# Side-chain changes in a nanobody against a Paraburkholderia response regulatory domain

A helical leucine, with a glutamate and a histidine beside it and an alanine-rich helix nearby, marked the site on the target, a response regulatory domain-containing protein from Paraburkholderia.

Target sequence: MATRFRAIDGVEIAGEAEESGAALAGIDATGADVVVVDFRLTGGTGLEVLHSLAHSTSPVITIVLTNHSGAGFRQACLAAGAQYFFDKTSEFDLACDTIKRIAHERCARGLNYTGVHHV

Starting nanobody (VHH): QVQLVETGGGSVQAGDSLTLSCAASERISDNYMIGWYRQVPGKEREPVAALFVRIGATNYADSVEGRFTISRDNAKNTMYLRMSSLKPEDTAVYYCAAFKYLDSGDIDVYWGQGTQVTVSS

Modelled complex:
Amino acid sequence: MATRFRAIDGVEIAGEAEESGAALAGIDATGADVVVVDFRLTGGTGLEVLHSLAHSTSPVITIVLTNHSGAGFRQACLAAGAQYFFDKTSEFDLACDTIKRIAHERCARGLNYTGVHHV
Amino acid sequence: QVQLVETGGGSVQAGDSLTLSCAASERISDNYMIGWYRQVPGKEREPVAALFVRIGATNYADSVEGRFTISRDNAKNTMYLRMSSLKPEDTAVYYCAAFKYLDSGDIDVYWGQGTQVTVSS
């Protein structure tokens, strides 16, 4: 997962975490621009975790990348703070294209890199 | 099954305020997230505001943060969207939504019928 994001020009992996607490600390410490949420989110506790990641101390773009793609779940993730939602199996390339576009838009504004935190 | 009914839409001038209401047919409890969405013709429905019933936390779209406030009155089983400093870009059909957390980990979504808000320049 993170290896494919590293291949994107203008992207730097700011950090990786397997747990929400470690992810929140890592985003705060590194000032990541993008958070990719790649762990299983279920129920209300998962949405509350997603909200916490989306409201870290720096302005971040939150991308959900998951095998769970029911319409209710997608809409709930978007309302909780995710800007993008992709099916991990069928839409992984779209997730990469979105990160590429964010990095390109940042470069057009004179920013050198886009930091990605993978969770 | 939850039924949701929006009221309070209408036509206003830029800079005005408007409050939308959403009455629920069943008690909205801690196993819900509630929210407001809006849709402009030809575009997908987009989130505007959300409230996590259990923890009271809120989320707002960047375009409305600082201008819109989601709230609820548990006694009346009604949620609200207070919209201030309205802009022509806020013109849309507004939908309330309830997201019920299931024991399976899945989420059921219930939508209202929508209410039109039109903001003239």

All structures and binding outcomes here came from computation, and none was measured. Residues are numbered sequentially along each chain, not by an antibody scheme. At each step a script mutated the template, meaning the best design so far. Mutated positions always belong to the nanobody, and their contact partners to the target.

## CDR2 and CDR3 across the target helices

Step 1 introduced F52L/N59S/F99I. In CDR2, F52 had rested against target L47, E48, H51 and A80, while N59 hydrogen-bonded to H55 and the A79 backbone and touched A80. F99 in CDR3 had covered Q75 and A76. Predicted binding was essentially unchanged, and the template was kept. S59 retained both hydrogen bonds, but L52 lost L47 and A80, and I99 lost Q75. A new backbone hydrogen bond between nanobody R45 and target Q75 may have offset the reduced packing.

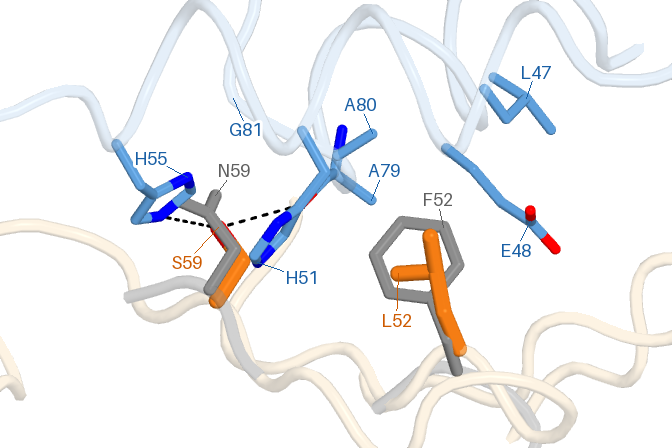
N59S and F52L beside target L47, E48, H51, H55, A79 and A80, with old side chains gray, new ones orange and target residues blue. Here and below, any dashes link polar atoms that lie close in one sampled model; the description keeps to bonds found in a majority of the models.

Step 2, F52S/R54Y/N59L, changed two of the same positions along with R54, the CDR2 salt-bridge partner of target E48. The variant was predicted to bind far worse and could not be placed reliably. Losing a hydrophobic side chain, a charge pair and hydrogen bonds together probably left CDR2 little to hold.

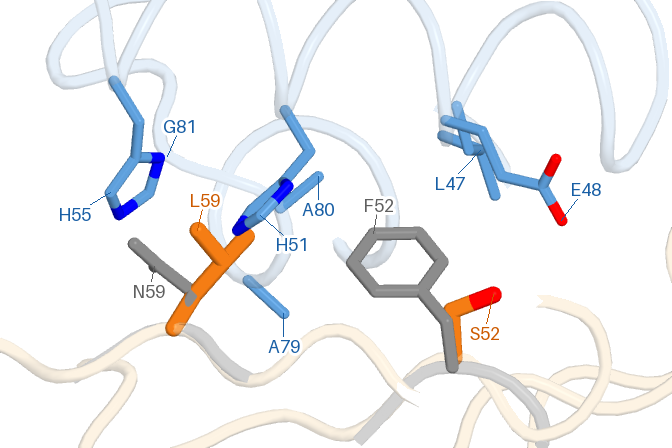
N59L and F52S on the template pose, near target L47, E48, H51, H55 and A80.

In step 3, N59A/Y101L/G105A removed the N59 amide and altered CDR3, where Y101 had lain against target G44 and L47 and G105 had grazed T42 and G43. Predicted binding was much worse, with no dependable pose. Alanine cannot make side-chain hydrogen bonds at 59, and may also have restricted the loop at 105.

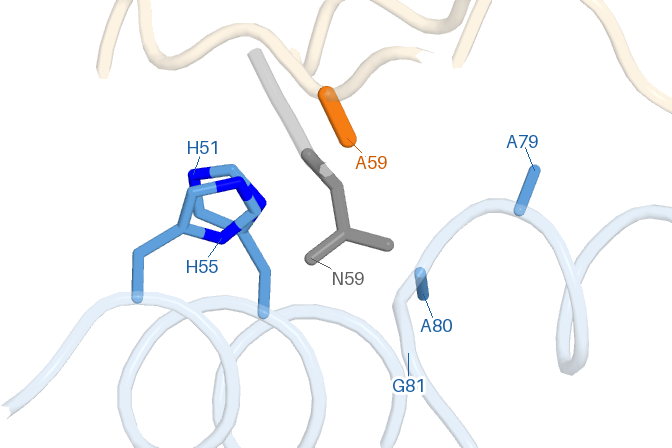
N59A with target H51, H55, A79, A80 and G81.

T58S/F99Y/V109A followed in step 4. T58 in CDR2 had made a backbone hydrogen bond with target H51, F99 had met Q75 and A76, and V109 in CDR3 had touched G72. This design was predicted to bind far worse, and its orientation was uncertain. Burial of the tyrosine hydroxyl against the helix was one possible cost.

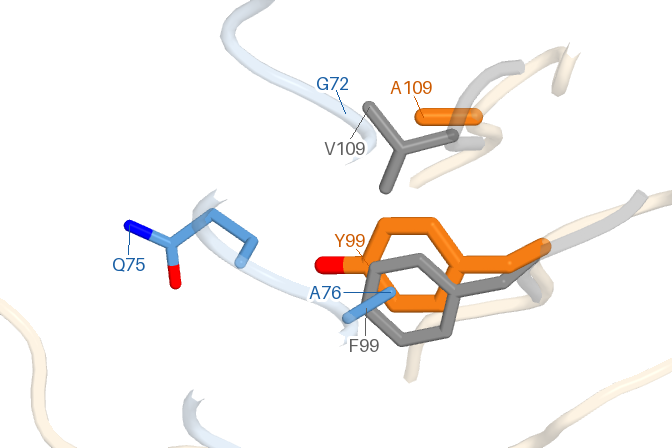
F99Y and V109A on the template pose, facing target G72, Q75 and A76.

Step 5 combined I55F/T58N/I107E. I55 in CDR2 had leaned on target E48, T58 had bonded to H51, and I107 in CDR3 had contacted L47 and F73. Binding was predicted to be far worse, and no clear complex emerged. A carboxylate would plausibly suit the leucine and phenylalanine poorly, although its effect was not isolated.

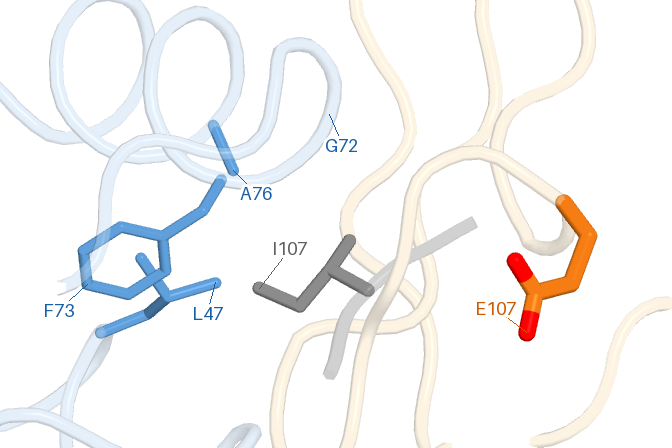
I107E on the template pose, among target L47, G72, F73 and A76.

Step 6, M33F/N59S/F99M, replaced the N59 amide and both side chains resting on target A76, namely M33 in CDR1 and F99. The variant was predicted to bind much worse and lacked a trustworthy pose. Because S59 had been tolerated in step 1, suspicion fell on the reshaped packing around A76.

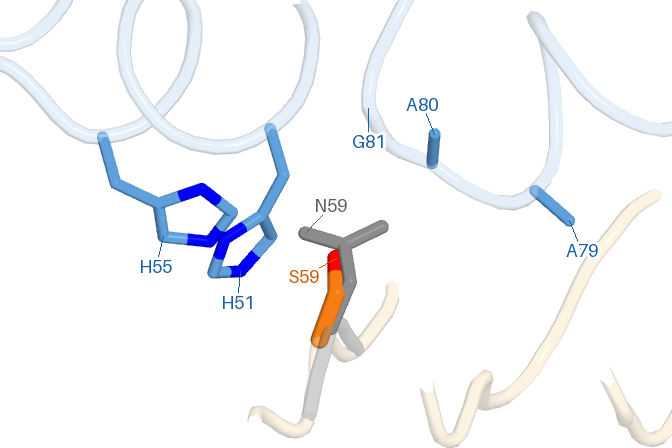
N59S on the template pose, beside target H51, H55, A79 and A80.

R54Q/T58L/N59V, in step 7, altered the CDR2 residues making polar contacts with target E48, H51, H55 and A79. Far worse binding was predicted, without a settled placement. Glutamine lacks arginine's charge and the valine side chain cannot hydrogen-bond, which may explain the loss.

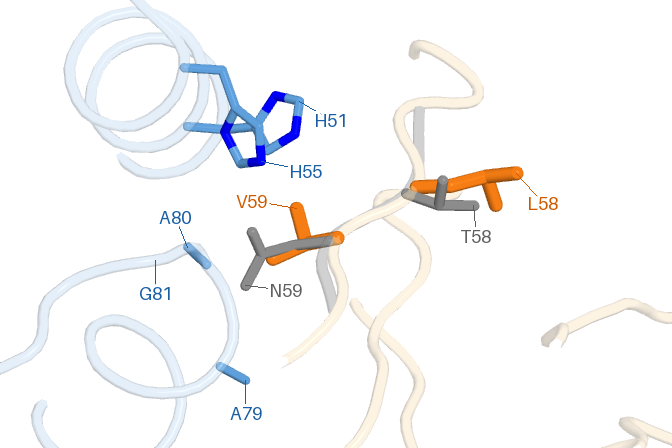
N59V and T58L on the template pose, with target H51, H55, A79 and A80.

Step 8 made A57P/Y101L/D106S. A57 in CDR2 had brushed target H51, Y101 had covered G44 and L47, and D106 in CDR3 had hydrogen-bonded to H68. The design was predicted to bind far worse, and its contacts could not be assigned. Proline may have strained CDR2, or serine may have fallen short of H68.

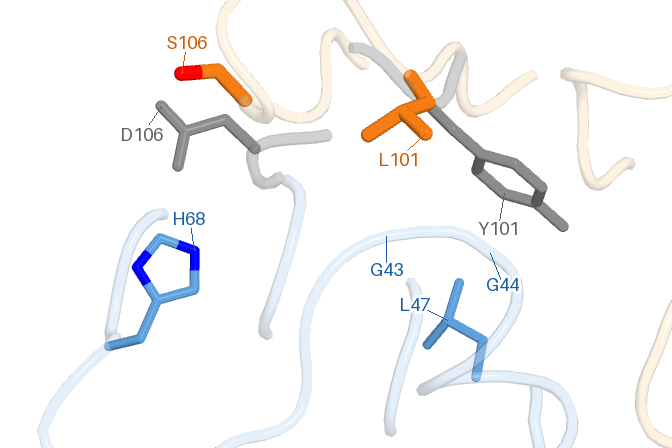
Y101L and D106S on the template pose, near target G43, G44, L47 and H68.

In step 9, F52Y/N59D/D106E modified the ring on target L47, the amide bonded to H55 and A79, and the acid bonded to H68. Predicted binding was far worse, with no convincing pose. Even conservative mutations can matter: aspartate, for example, could not replace asparagine as a donor to the A79 backbone.

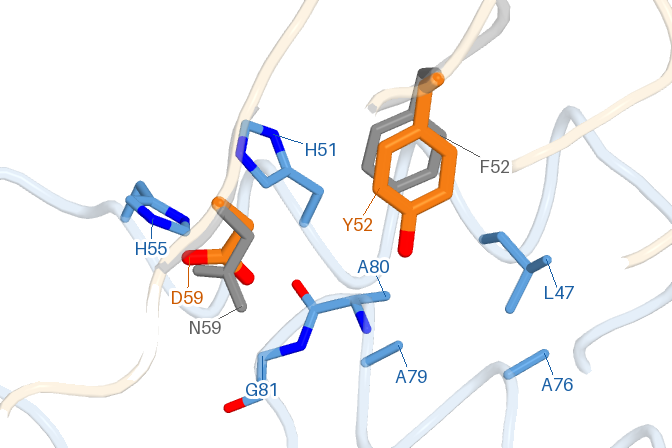
F52Y and N59D on the template pose, with target L47, H51, H55, A76, A79 and A80.

Step 10 tested N59M/Y101F/I107V, whose original residues had met target H55, A79 and A80, then G44 and L47, then L47 and F73. The variant was predicted to bind much worse, and its position was poorly defined. Lost hydrogen bonds at 59 and shorter reach at 107 were both possible causes.

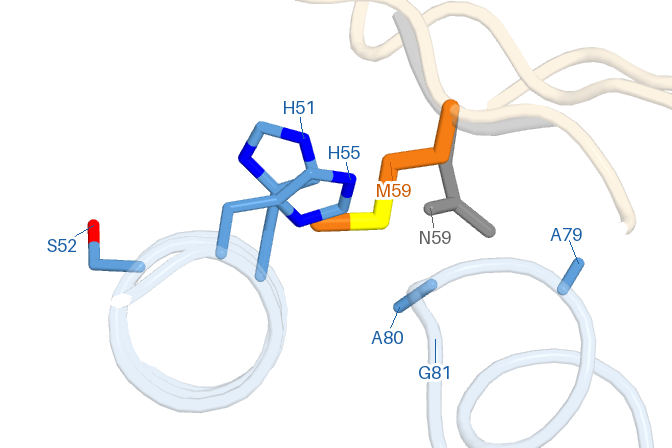
N59M on the template pose, near target H51, S52, H55, A79 and A80.

## The side chains around target L47 and E48

Step 11 introduced I28F/F52I/Y101I. I28 in CDR1 had no persistent partner, whereas F52 and Y101 had both touched target L47 and its neighbors. This design was predicted to bind better and became the template. Both isoleucines kept L47, with I52 also retaining E48 and H51, while their respective contacts with A80 and G44 disappeared. F28 made no lasting contact, and nanobody T58 gained a backbone hydrogen bond with target H55. Compact, branched side chains may have let the loops settle closer, but no single mutation could be credited.

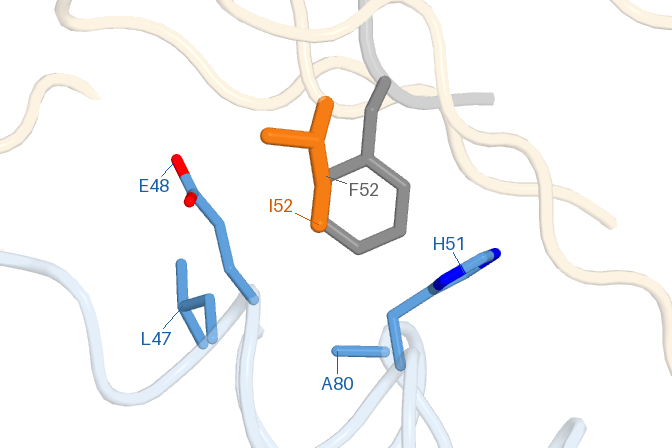
F52I with target L47, E48, H51 and A80.

Step 12 applied M33V/I55R/I101V to this template, in which M33 touched target L47 and A76, I55 touched E48, and I101 touched L47. Far worse binding was predicted, and no reliable pose resulted. Shortening two side chains around L47 may have cost more than an arginine near E48 could return.

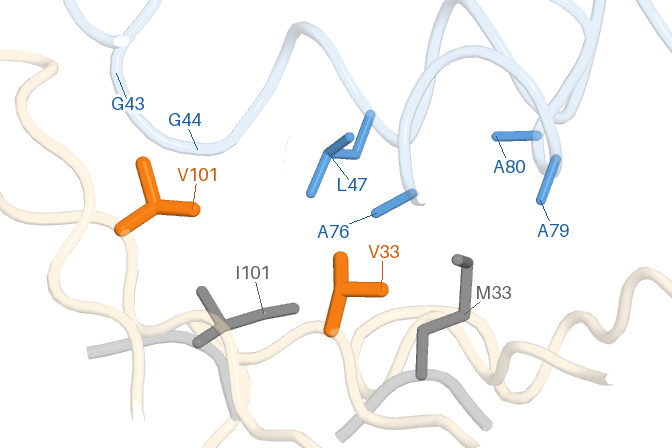
M33V and I101V near target G43, G44, L47, A76, A79 and A80.

R54H/N59G/I107L, in step 13, replaced the arginine paired with target E48, the asparagine bonded to A79, and the isoleucine now contacting L47, G72, F73 and A76. The variant was predicted to bind far worse, with an uncertain orientation. Weakened polar contacts in CDR2 were a likely contributor, and leucine's different branching another possibility.

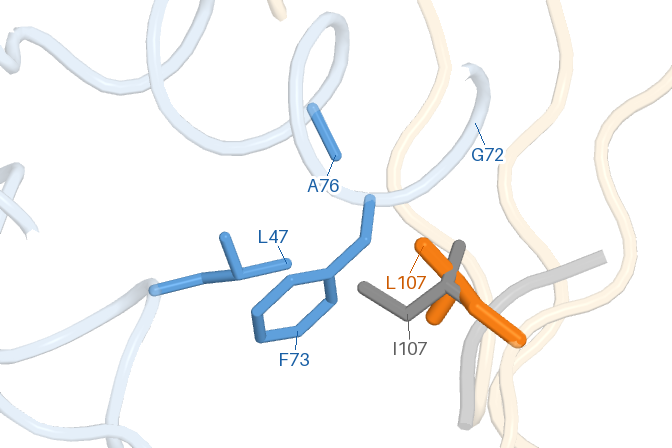
I107L on the template pose, among target L47, G72, F73 and A76.

Step 14 made A57S/F99Y/I101G at residues lying against target H51, the Q75–A76 pair and L47, respectively. Predicted binding was much worse, and the complex was ill defined. Glycine offered L47 no side chain, and the added hydroxyl at 99 may again have fitted poorly.

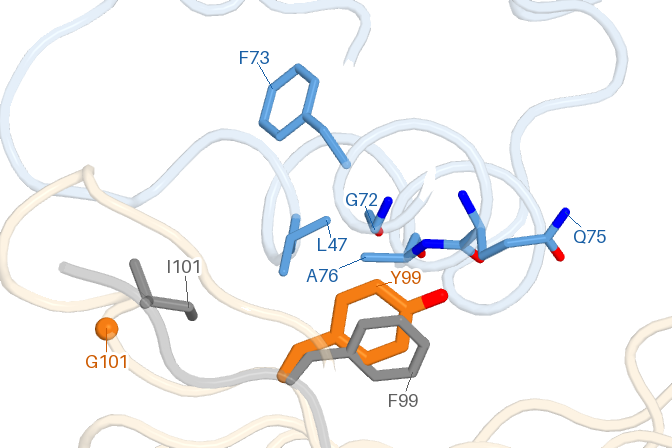
F99Y and I101G on the template pose, with target L47, G72, F73, Q75 and A76.

In step 15, I55H/T58D/I107V changed the contact with target E48, the residue backbone-bonded to H51 and H55, and the side chain spanning L47, G72, F73 and A76. The design was predicted to bind far worse. In a shifted pose, nanobody H55 touched target E48 and H51, D58 had no stable partner, and V107 reached only H68 and F73. The lost backbone bonds and thinner packing probably outweighed gains elsewhere, including nanobody I101 against target F39.

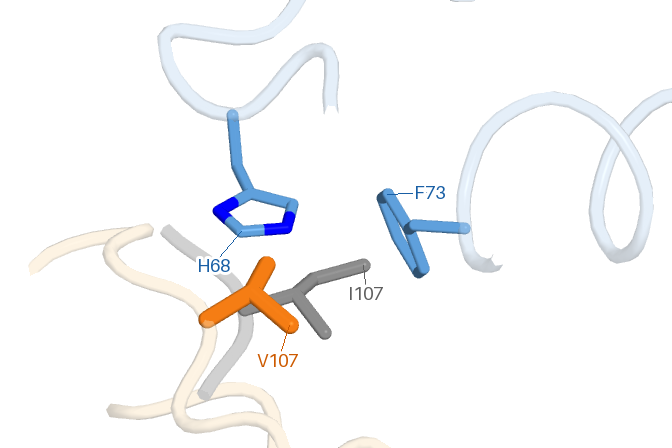
I107V beside target H68 and F73, with the template overlaid on the variant's pose.

Step 16 combined I55Y/N59V/V109G. I55 had touched target E48, N59 had engaged H55, A79 and A80, and V109 had touched G72. Worse binding was predicted. The pose moved, and Y55 hydrogen-bonded to E48 and lay against H51. V59 touched A79 and A80 without a hydrogen bond, and G109 lost contact. The missing bond at 59 may have contributed, as may the separation of nanobody M33 from target L47.

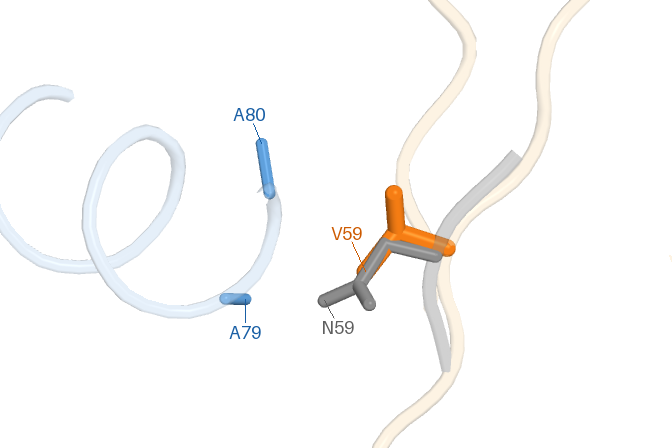
N59V beside target A79 and A80, with the template overlaid on the variant's pose.

Step 17, M33I/I55L/I107H, altered the methionine on target L47 and A76, the isoleucine on E48, and the isoleucine between L47 and F73. The variant was predicted to bind much worse and had no credible placement. A polar imidazole may have been a poor match for that hydrophobic patch.

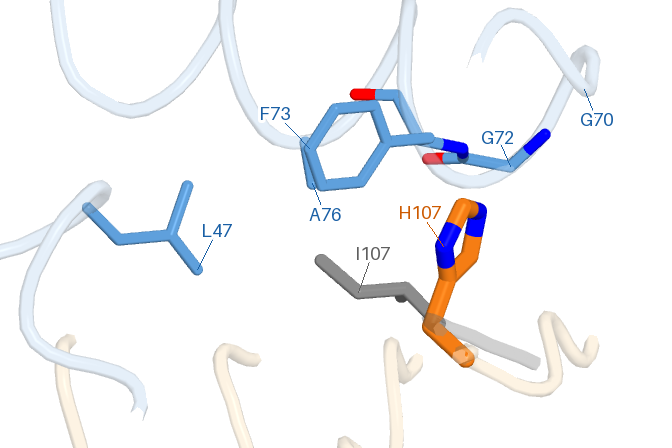
I107H on the template pose, near target L47, G70, G72, F73 and A76.

## CDR3 and the rim of the site

Step 18 introduced S29D/S104E/V109G. Neither S29 in CDR1 nor S104 in CDR3 had a consistent partner, while V109 touched target G72. The design was predicted to bind better and became the template. E104 formed a salt bridge with target R40, whereas D29 and G109 made no lasting contacts. As the pose shifted, framework Y37 moved its hydrogen bond from the backbone of target Q75 to that of G72, and framework R45 gained a backbone bond with Q75. Those framework changes had also accompanied V109G in step 16, making the new charge pair the likelier benefit, though it was not tested alone.

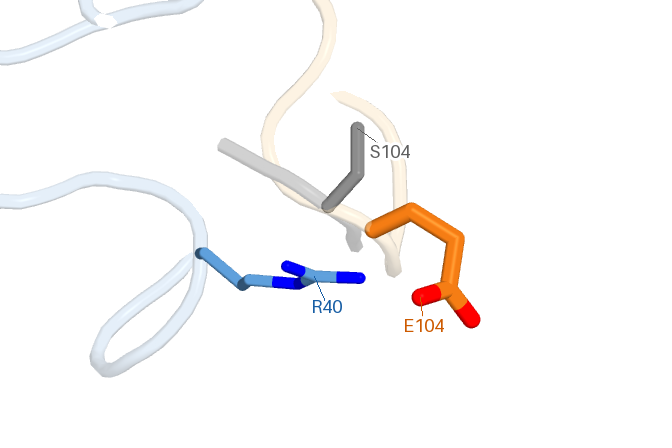
S104E beside target R40, with the preceding template overlaid on the variant's pose.

Step 19 made V53I/L102E/D106F. V53 in CDR2 and L102 in CDR3 had no regular partners, and D106 now hydrogen-bonded to target N67. Binding was predicted to be far worse. None of the new side chains held a contact, and the pose shifted, breaking the framework bonds from Y37 to target G72 and from R45 to target Q75. Removing the aspartate may have released a polar anchor of CDR3.

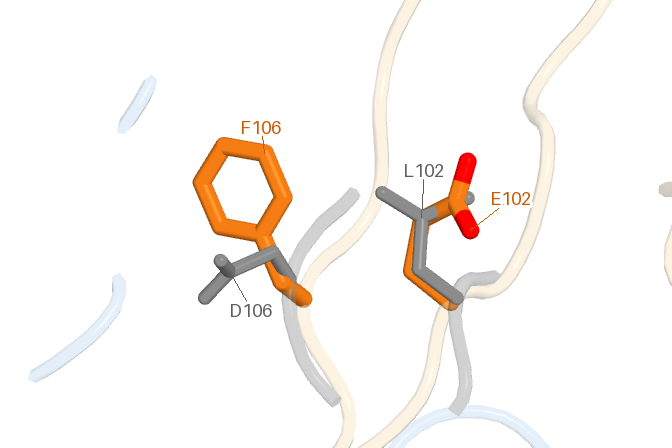
D106F and L102E, with the template overlaid on the variant's pose.

## The whole interface

The best design was that of step 18, carrying I28F/S29D/F52I/Y101I/S104E/V109G. It was predicted to bind far better than the starting nanobody, with moderate confidence in the modelled interface.

Final sequence: QVQLVETGGGSVQAGDSLTLSCAASERFDDNYMIGWYRQVPGKEREPVAALIVRIGATNYADSVEGRFTISRDNAKNTMYLRMSSLKPEDTAVYYCAAFKILDEGDIDGYWGQGTQVTVSS

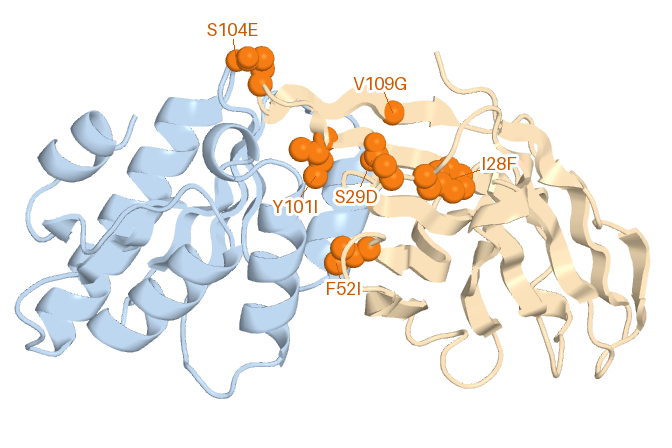
The final complex, with the target pale blue, the nanobody pale orange and mutated side chains as orange spheres.

The predictions favored a hydrophobic center. Nanobody M33, I52 and I101 surrounded target L47, with I101 also reaching F39, G43 and G44, while nanobody F99 and I107 covered target F73. Framework Y37, R45, P47 and W111 held the target helix at G72 and Q75. In CDR2, I55 and A57 met target H51, N59 met A80, and R54 finished against T45 instead of pairing with E48.

At the rim, the predictions favored acidic CDR3 side chains, E104 for target R40 and D106 for N67, supported by backbone hydrogen bonds from G105 and I107 to target T66 and H68. They disfavored combinations that put polar groups at 52, 99 or 107, shrank 101 below isoleucine, or replaced M33, R54, I55, T58 or D106. Because every mutation was made alongside others, these preferences remained inferences about individual positions.